Changes to a nanobody designed against Elongin-B

Target, Elongin-B: MDVFLMIRRHKTTIFTDAKESSTVFELKRIVEGILKRPPDEQRLYKDDQLLDDGKTLGECGFTSQTARPQAPATVGLAFRAEDTFEALCIEPFSSPPELPDVMKPQDSGSSANEQAVQ

Starting nanobody, numbered sequentially along the chain: QVQLVESGGGSVQAGGSLRLSCAASGSFSSITALGWFRQAPGKEREGVAALWRPSGGAYYANSVKGRFTVSLDNAKNTVYLQMNSLKPEDTALYYCAASTYSFFVWGDENKMNYWGQGTQVTVSA

Structure prediction before any mutation:
């Protein structure tokens, strides 16, 4: 079964698909081809959990039900810096979210709260 | 071998709409990602919108999300960018780009294999 992944580190996002039966190590080889860092300089994560090289993506919780085409699962990525690995850090794609203007208080319109006060 | 030809650029007032087209010829079946980049004068080229064909997913820069829509017509080998609610900051040279890799790196122009020549979009206040 195919799983759809976003491999993310800092501002980098890689979209790829893999087999649920593929190992974490095999995914590191894919990352190596793209980002030119060997597997022994990589750590892969599901949320905050470090993933073992020998486990399959399915054993790590990446399944065709949870890593879907329209909702790919995130694999965190950290690189080794000199003698130690950097902390996992994934920066957002986007600017901070904006609040809808239509729900502003009293100045631009009314809300249920304002009606109740009146 | 893939060739990309953009069309549909032009001038429009703020709040208006344009639809860009990118016709692909050659080995279209080998393309795994299709998308749009833009470059405003004096700025770096940035990713705007893209389709990752293996998943069918569409992805957008935050500055255009909700306003722009990328789509693909497989029968015509054409990717489109529908641009609504245009703003003066959308003024740029828009490029169609395609990748044949088994992966897609969002917004990374160095990971795109083929490029169109660009089509100008100008949005006046």
């Amino acid at each position: 079964m195919d799983v759809f992944l976003m491999i993310r580190r800092h501002k980098t996002t890689i979209f790829t698909d893999a087999k649920e039966s593929s190992t974490v190590f095999e995914l590191k080889r894919i990352v190596e081809g793209i980002l030119k860092r060997p597997p022994d300089e990589q750590r892969l994560y599901k949320d905050d959990q470090l993933l073992d090289d020998g486990k399959t993506l399915g054993e790590c919780g990446f399944t065709s039900q949870t890593a879907r085409p329209q909702a790919p699962a995130t694999v965190g990525l950290a690189f080794r810096a000199e003698d130690t690995f950097e902390a996992l850090c994934i920066e957002p794609f986007s600017s901070p979210p904006e609040l809808p203007d239509v729900m502003k208080p009293q100045d631009s319109g009314s809300s249920a709260n304002e009606q109740a006060v009146q | 071998q893939v060739q990309l030809v953009e069309s549909g650029g032009g001038s429009v007032q703020a709040g208006g709409s344009l639809r860009l087209s990118c016709a692909a010829s050659g080995s279209f079946s080998s393309i795994t990602a299709l998308g749009w980049f833009r470059q405003a004068p004096g700025k770096e080229r940035e990713g705007v919108a893209a389709l990752w064909r293996p998943s069918g997913g569409a992805y957008y820069a935050n500055s255009v999300k909700g306003r722009f829509t990328v789509s693909l017509d497989n029968a015509k080998n054409t990717v489109y960018l529908q641009m609504n609610s245009l703003k003066p900051e959308d003024t740029a040279l828009y490029y169609c780009a395609a990748s044949t890799y088994s992966f897609f790196v969002w917004g990374d122009e160095n990971k795109m294999n083929y490029w169109g020549q660009g089509t100008q979009v100008t949005v006046s206040a």

All structures and outcomes below were computed rather than measured, with each design judged at its predicted interface.

Round 1 tested Y59R+F104S, which was predicted to be very harmful. The binder's Tyr59 (CDR2) and Phe104 (CDR3) had both packed against target Phe15, and Phe104 also shared a backbone hydrogen bond with it. The variant had no reliable pose, perhaps because polar replacements left that hydrophobic ring poorly covered.

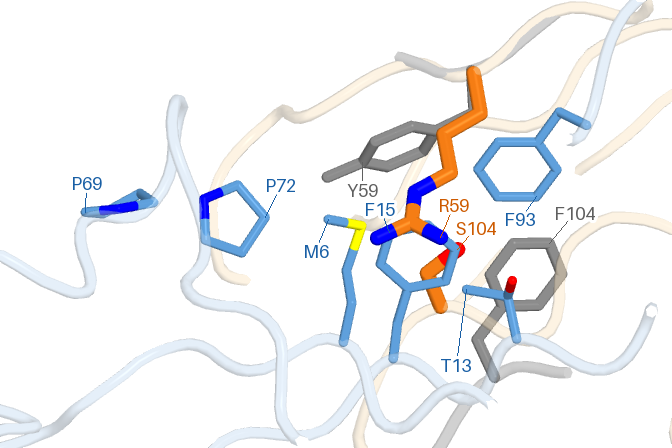
Y59R+F104S near target Thr13 and Phe15, with old side chains gray, new ones orange and target residues blue. Throughout, dashed lines are the polar contacts of just the one model drawn; the text follows the consensus of the predictions, so the two can differ.

In round 2, Y59T+W106M was also predicted to be very harmful. Besides shortening Tyr59, it removed CDR3 Trp106, which lay against target Phe93 and bonded backbone to backbone with target Thr13. No dependable complex emerged, and either lost ring could have been responsible.

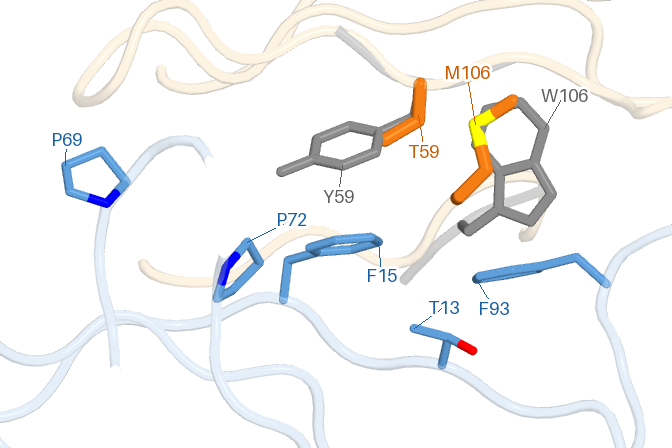
Y59T+W106M with target Thr13, Phe15 and Phe93.

S102R+F103Y, in round 3, was predicted to be harmful. In CDR3, Ser102 had grazed target Thr16 and Asp17, whereas Arg102 brushed only Thr16, forming no salt bridge with Asp17. Tyr103 met target Ile34 as Phe103 had, and the pose shifted. The added charge and hydroxyl apparently found no useful partners.

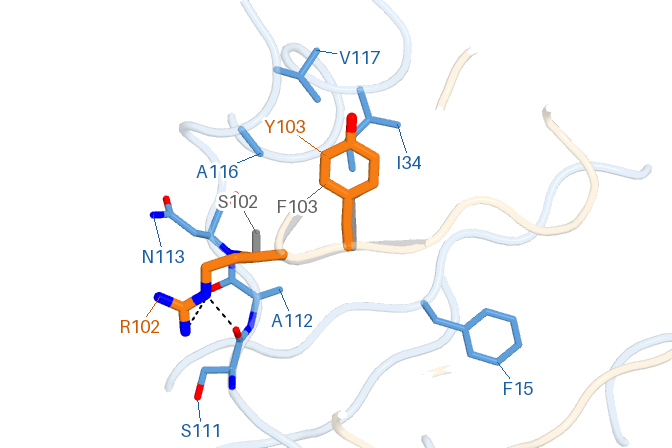
S102R+F103Y with target Phe15 and Ile34.

Round 4 introduced F104M, predicted to be very helpful, and this variant became the working design. Met104 kept both the backbone hydrogen bond and the packing with target Phe15 while the binder shifted. The contacts alone did not explain the gain, but a flexible hydrophobic chain may have fitted against Phe15 better than a rigid ring.

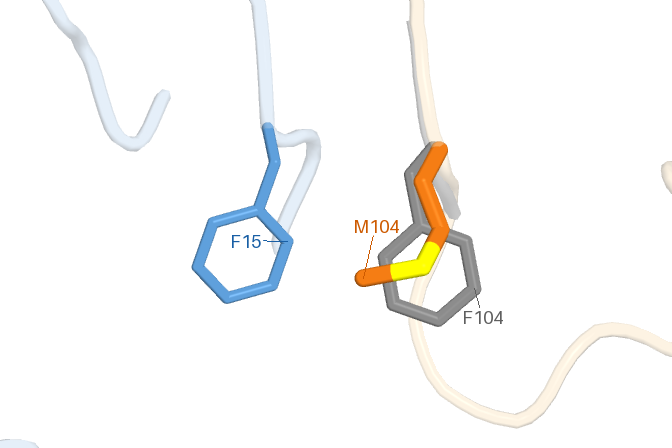
F104M beside target Phe15.

For round 5, A58S+W106F was predicted to be harmful. Neither alanine nor serine at CDR2 position 58 touched the target consistently, and Phe106 preserved the backbone bond that Trp106 made to target Thr13. The contacts left the decline unexplained.

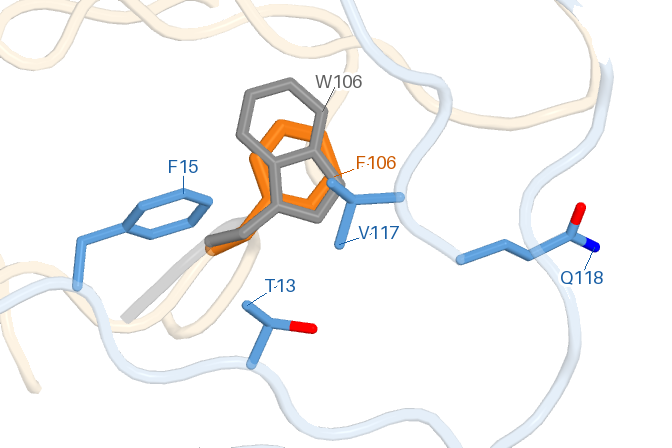
W106F with target Thr13 and Phe15.

V105Y, the change in round 6, was predicted to be severely harmful. CDR3 Val105 had lightly touched target Thr12, Thr13, Ile14 and Ile34, and with tyrosine the binder could not be placed reliably. The site probably lacked room for a ring, lying between the two binder residues bonded to the target's strand.

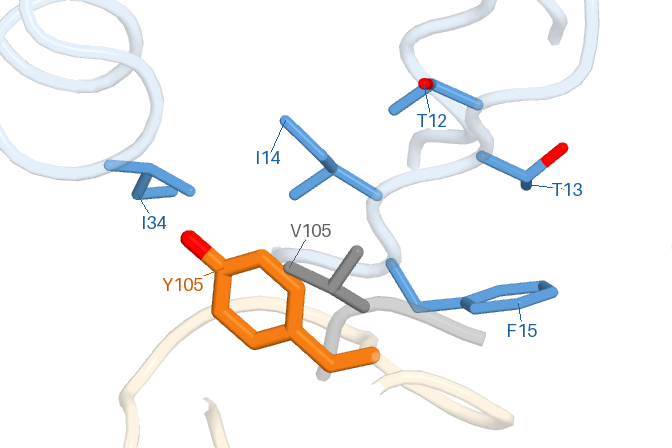
V105Y among target Thr12, Thr13, Ile14 and Ile34.

Round 7 combined T100V+F103W, was predicted to be helpful, and supplied the next working design. CDR3 position 100 made no lasting target contact before or after. Trp103 kept the contact Phe103 had with target Ile34 and also reached target Thr16. As the pose moved, binder Trp52 gained packing with target Phe4, and binder Ser102 lost a backbone hydrogen bond to Thr16. The broader ring plausibly contributed, although it was not tested apart from Val100.

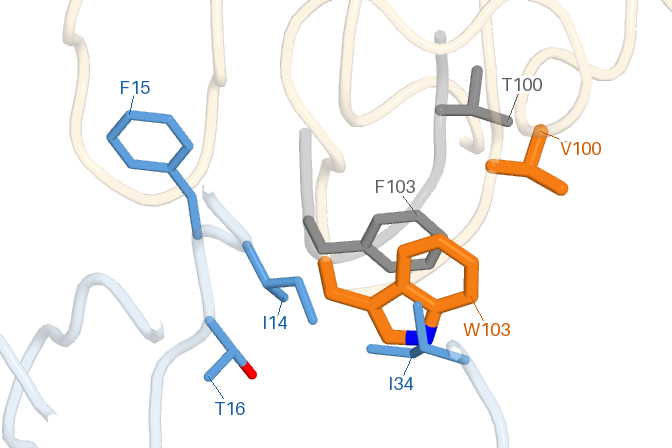
T100V+F103W with target Thr16 and Ile34.

In round 8, A58D+Y59F was predicted to be harmful. Asp58 lost the faint contact of Ala58 with target Gln115, while Phe59 still rested on target Phe15 in a shifted pose. These small differences did not show whether the new charge or the missing hydroxyl mattered.

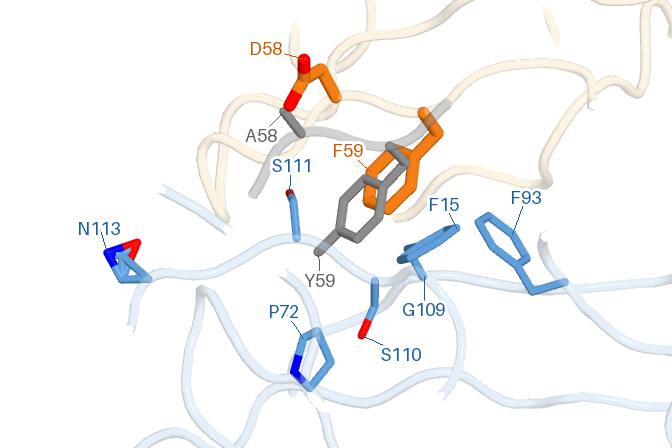
A58D+Y59F with target Phe15, Pro72 and Phe93.

L51P+V105I followed in round 9 and was predicted to be very harmful. CDR2 Leu51 had no regular target contact, whereas Val105 sat close to target Thr12 through Ile14 and to Ile34. The variant lacked a credible pose. Proline may have distorted the base of CDR2, or isoleucine may have crowded the site, as tyrosine seemed to.

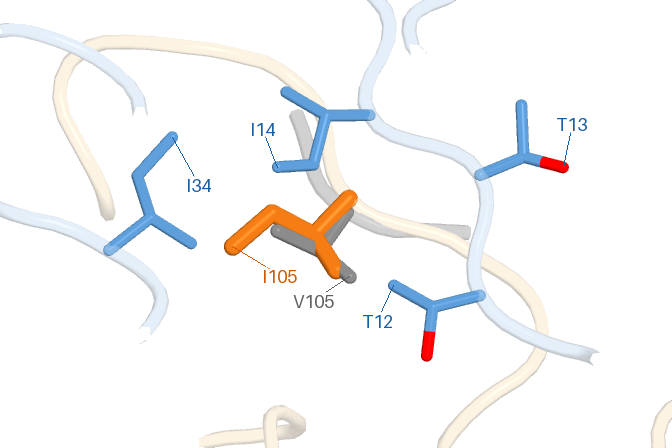
V105I among target Thr12, Thr13, Ile14 and Ile34.

The round 10 pair, W52F+A58P, was predicted to be harmful. CDR2 Trp52 had spanned target Phe4, Phe15 and Thr16, but Phe52 reached only Phe15, and the binder moved. Pro58 also gave up the slight contact with target Gln115. The smaller ring probably covered too little surface, though proline could also have strained the loop.

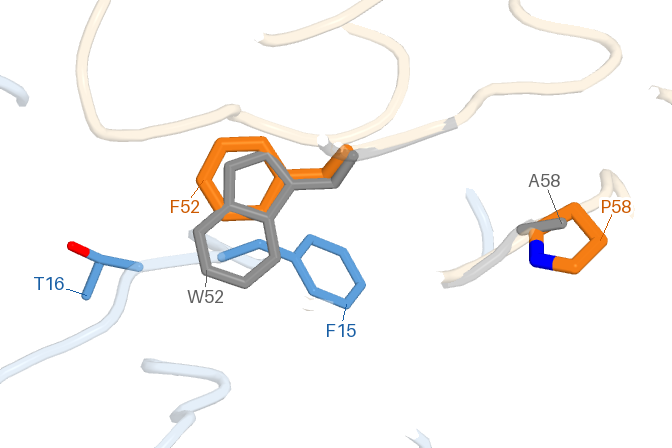
W52F+A58P with target Phe15 and Thr16.

Round 11 tried W103F+M104F, which was predicted to be strongly harmful. With both starting residues restored, position 103 kept target Ile34 but lost Thr16, and position 104 retained its interactions with target Phe15. The pose shifted, and binder Trp52 left target Phe4. This agreed with rounds 4 and 7 without dividing the cost between the positions.

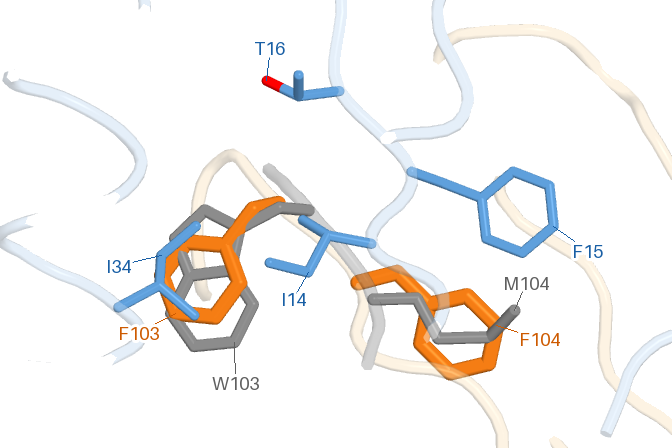
W103F+M104F with target Phe15, Thr16 and Ile34.

A58R+Y59W, in round 12, was predicted to be very harmful. Ala58 had skimmed target Gln115 and Tyr59 had lain against target Phe15, but the variant gave no trustworthy arrangement. Enlarging both neighbors may have overcrowded this part of CDR2.

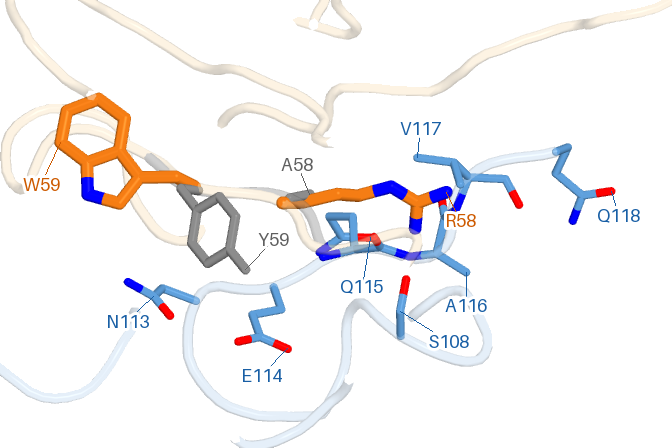
A58R+Y59W near target Asn113, Glu114 and Gln115.

In round 13, W103V alone was predicted to be severely harmful. Trp103 had bridged target Thr16 and Ile34, and with valine no reliable pose remained. Because phenylalanine and tyrosine had both reached Ile34, the position appeared to need aromatic size, not merely hydrophobicity.

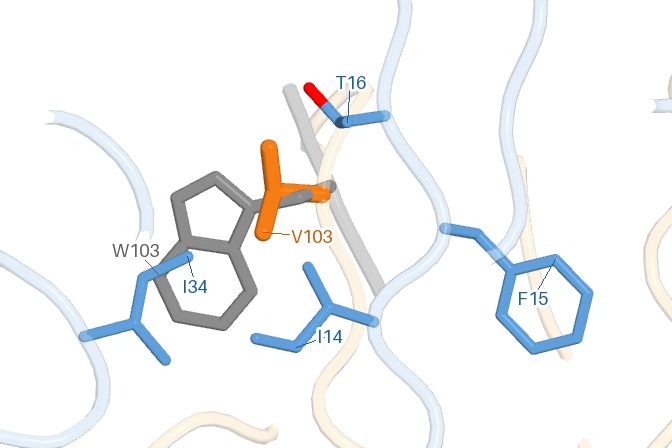
W103V with target Thr16 and Ile34.

Round 14 examined G56L, which was predicted to be harmless but offered no advantage and was not kept. CDR2 Gly56 had just touched target Val117, while Leu56 found no stable partner in the shifted pose. A hydrophobic side chain presumably added little with nothing to pack against.

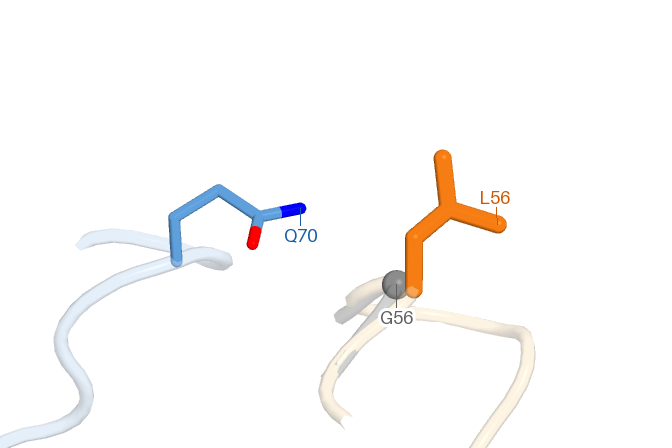
G56L near target Gln70.

G56W+Y59N, in round 15, was predicted to be very harmful. It put a large ring where Gly56 had grazed target Val117, and a short polar amide where Tyr59 had covered target Phe15. No convincing complex was obtained, which could reflect crowding at 56 or lost hydrophobic contact at 59.

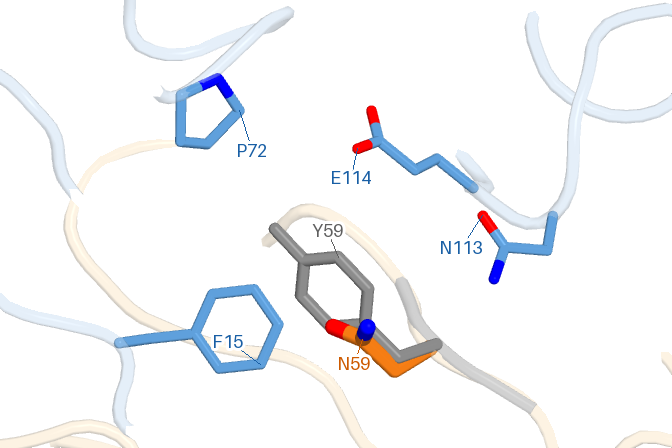
Y59N with target Phe15 and Pro72.

Round 16 paired G57L+Y59V, which was predicted to be helpful and became the working design. CDR2 Gly57 had made no steady contact, but Leu57 packed against target Phe15, Gln70 and Pro72. Val59 maintained the contact with Phe15. The pose shifted, and the binder's framework Lys65 gained packing and a salt bridge with target Glu98. Leucine may have filled unused space while the smaller valine made room, though neither was tested alone.

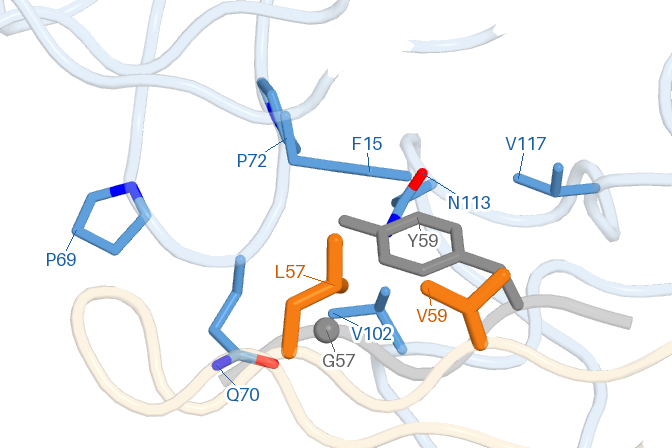
G57L+Y59V with target Phe15, Gln70 and Pro72.

That design, carrying G57L+Y59V+T100V+F103W+M104 in place of the starting Phe104, was the best overall, with a confidently modelled interface predicted to be far better than the starting one.

Final nanobody: QVQLVESGGGSVQAGGSLRLSCAASGSFSSITALGWFRQAPGKEREGVAALWRPSGLAVYANSVKGRFTVSLDNAKNTVYLQMNSLKPEDTALYYCAASVYSWMVWGDENKMNYWGQGTQVTVSA

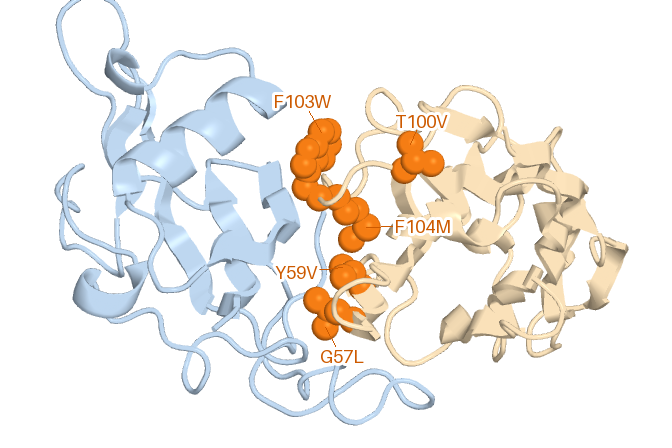
The final complex, with the target pale blue, the binder pale orange and changed side chains as orange spheres.

The predictions favored hydrophobic enclosure of target Phe15 by binder Trp52, Leu57, Val59 and Met104, with methionine clearly preferred over phenylalanine at 104. They also favored broad aromatic side chains: binder Trp52 extended to target Phe4 and Thr16, and binder Trp103 joined target Thr16 to Ile34. Binder residues 104 and 106 held the target's strand through backbone hydrogen bonds to Phe15 and Thr13, and the best designs kept a compact Val105 between them and tryptophan at 106. At the edges, binder Ser55 and Gly56 made backbone hydrogen bonds to target Gln70, while binder Asn62, Lys65 and Lys111 met target Ser94, Glu98 and Ile34, respectively.

The predictions most clearly disfavored a small side chain at binder position 103 and a bulky ring at 105. On weaker evidence from paired changes, they also argued against polar residues at 59 or 104, tryptophan at 59, smaller residues at 52 or 106, proline at 51, and replacing Ala58.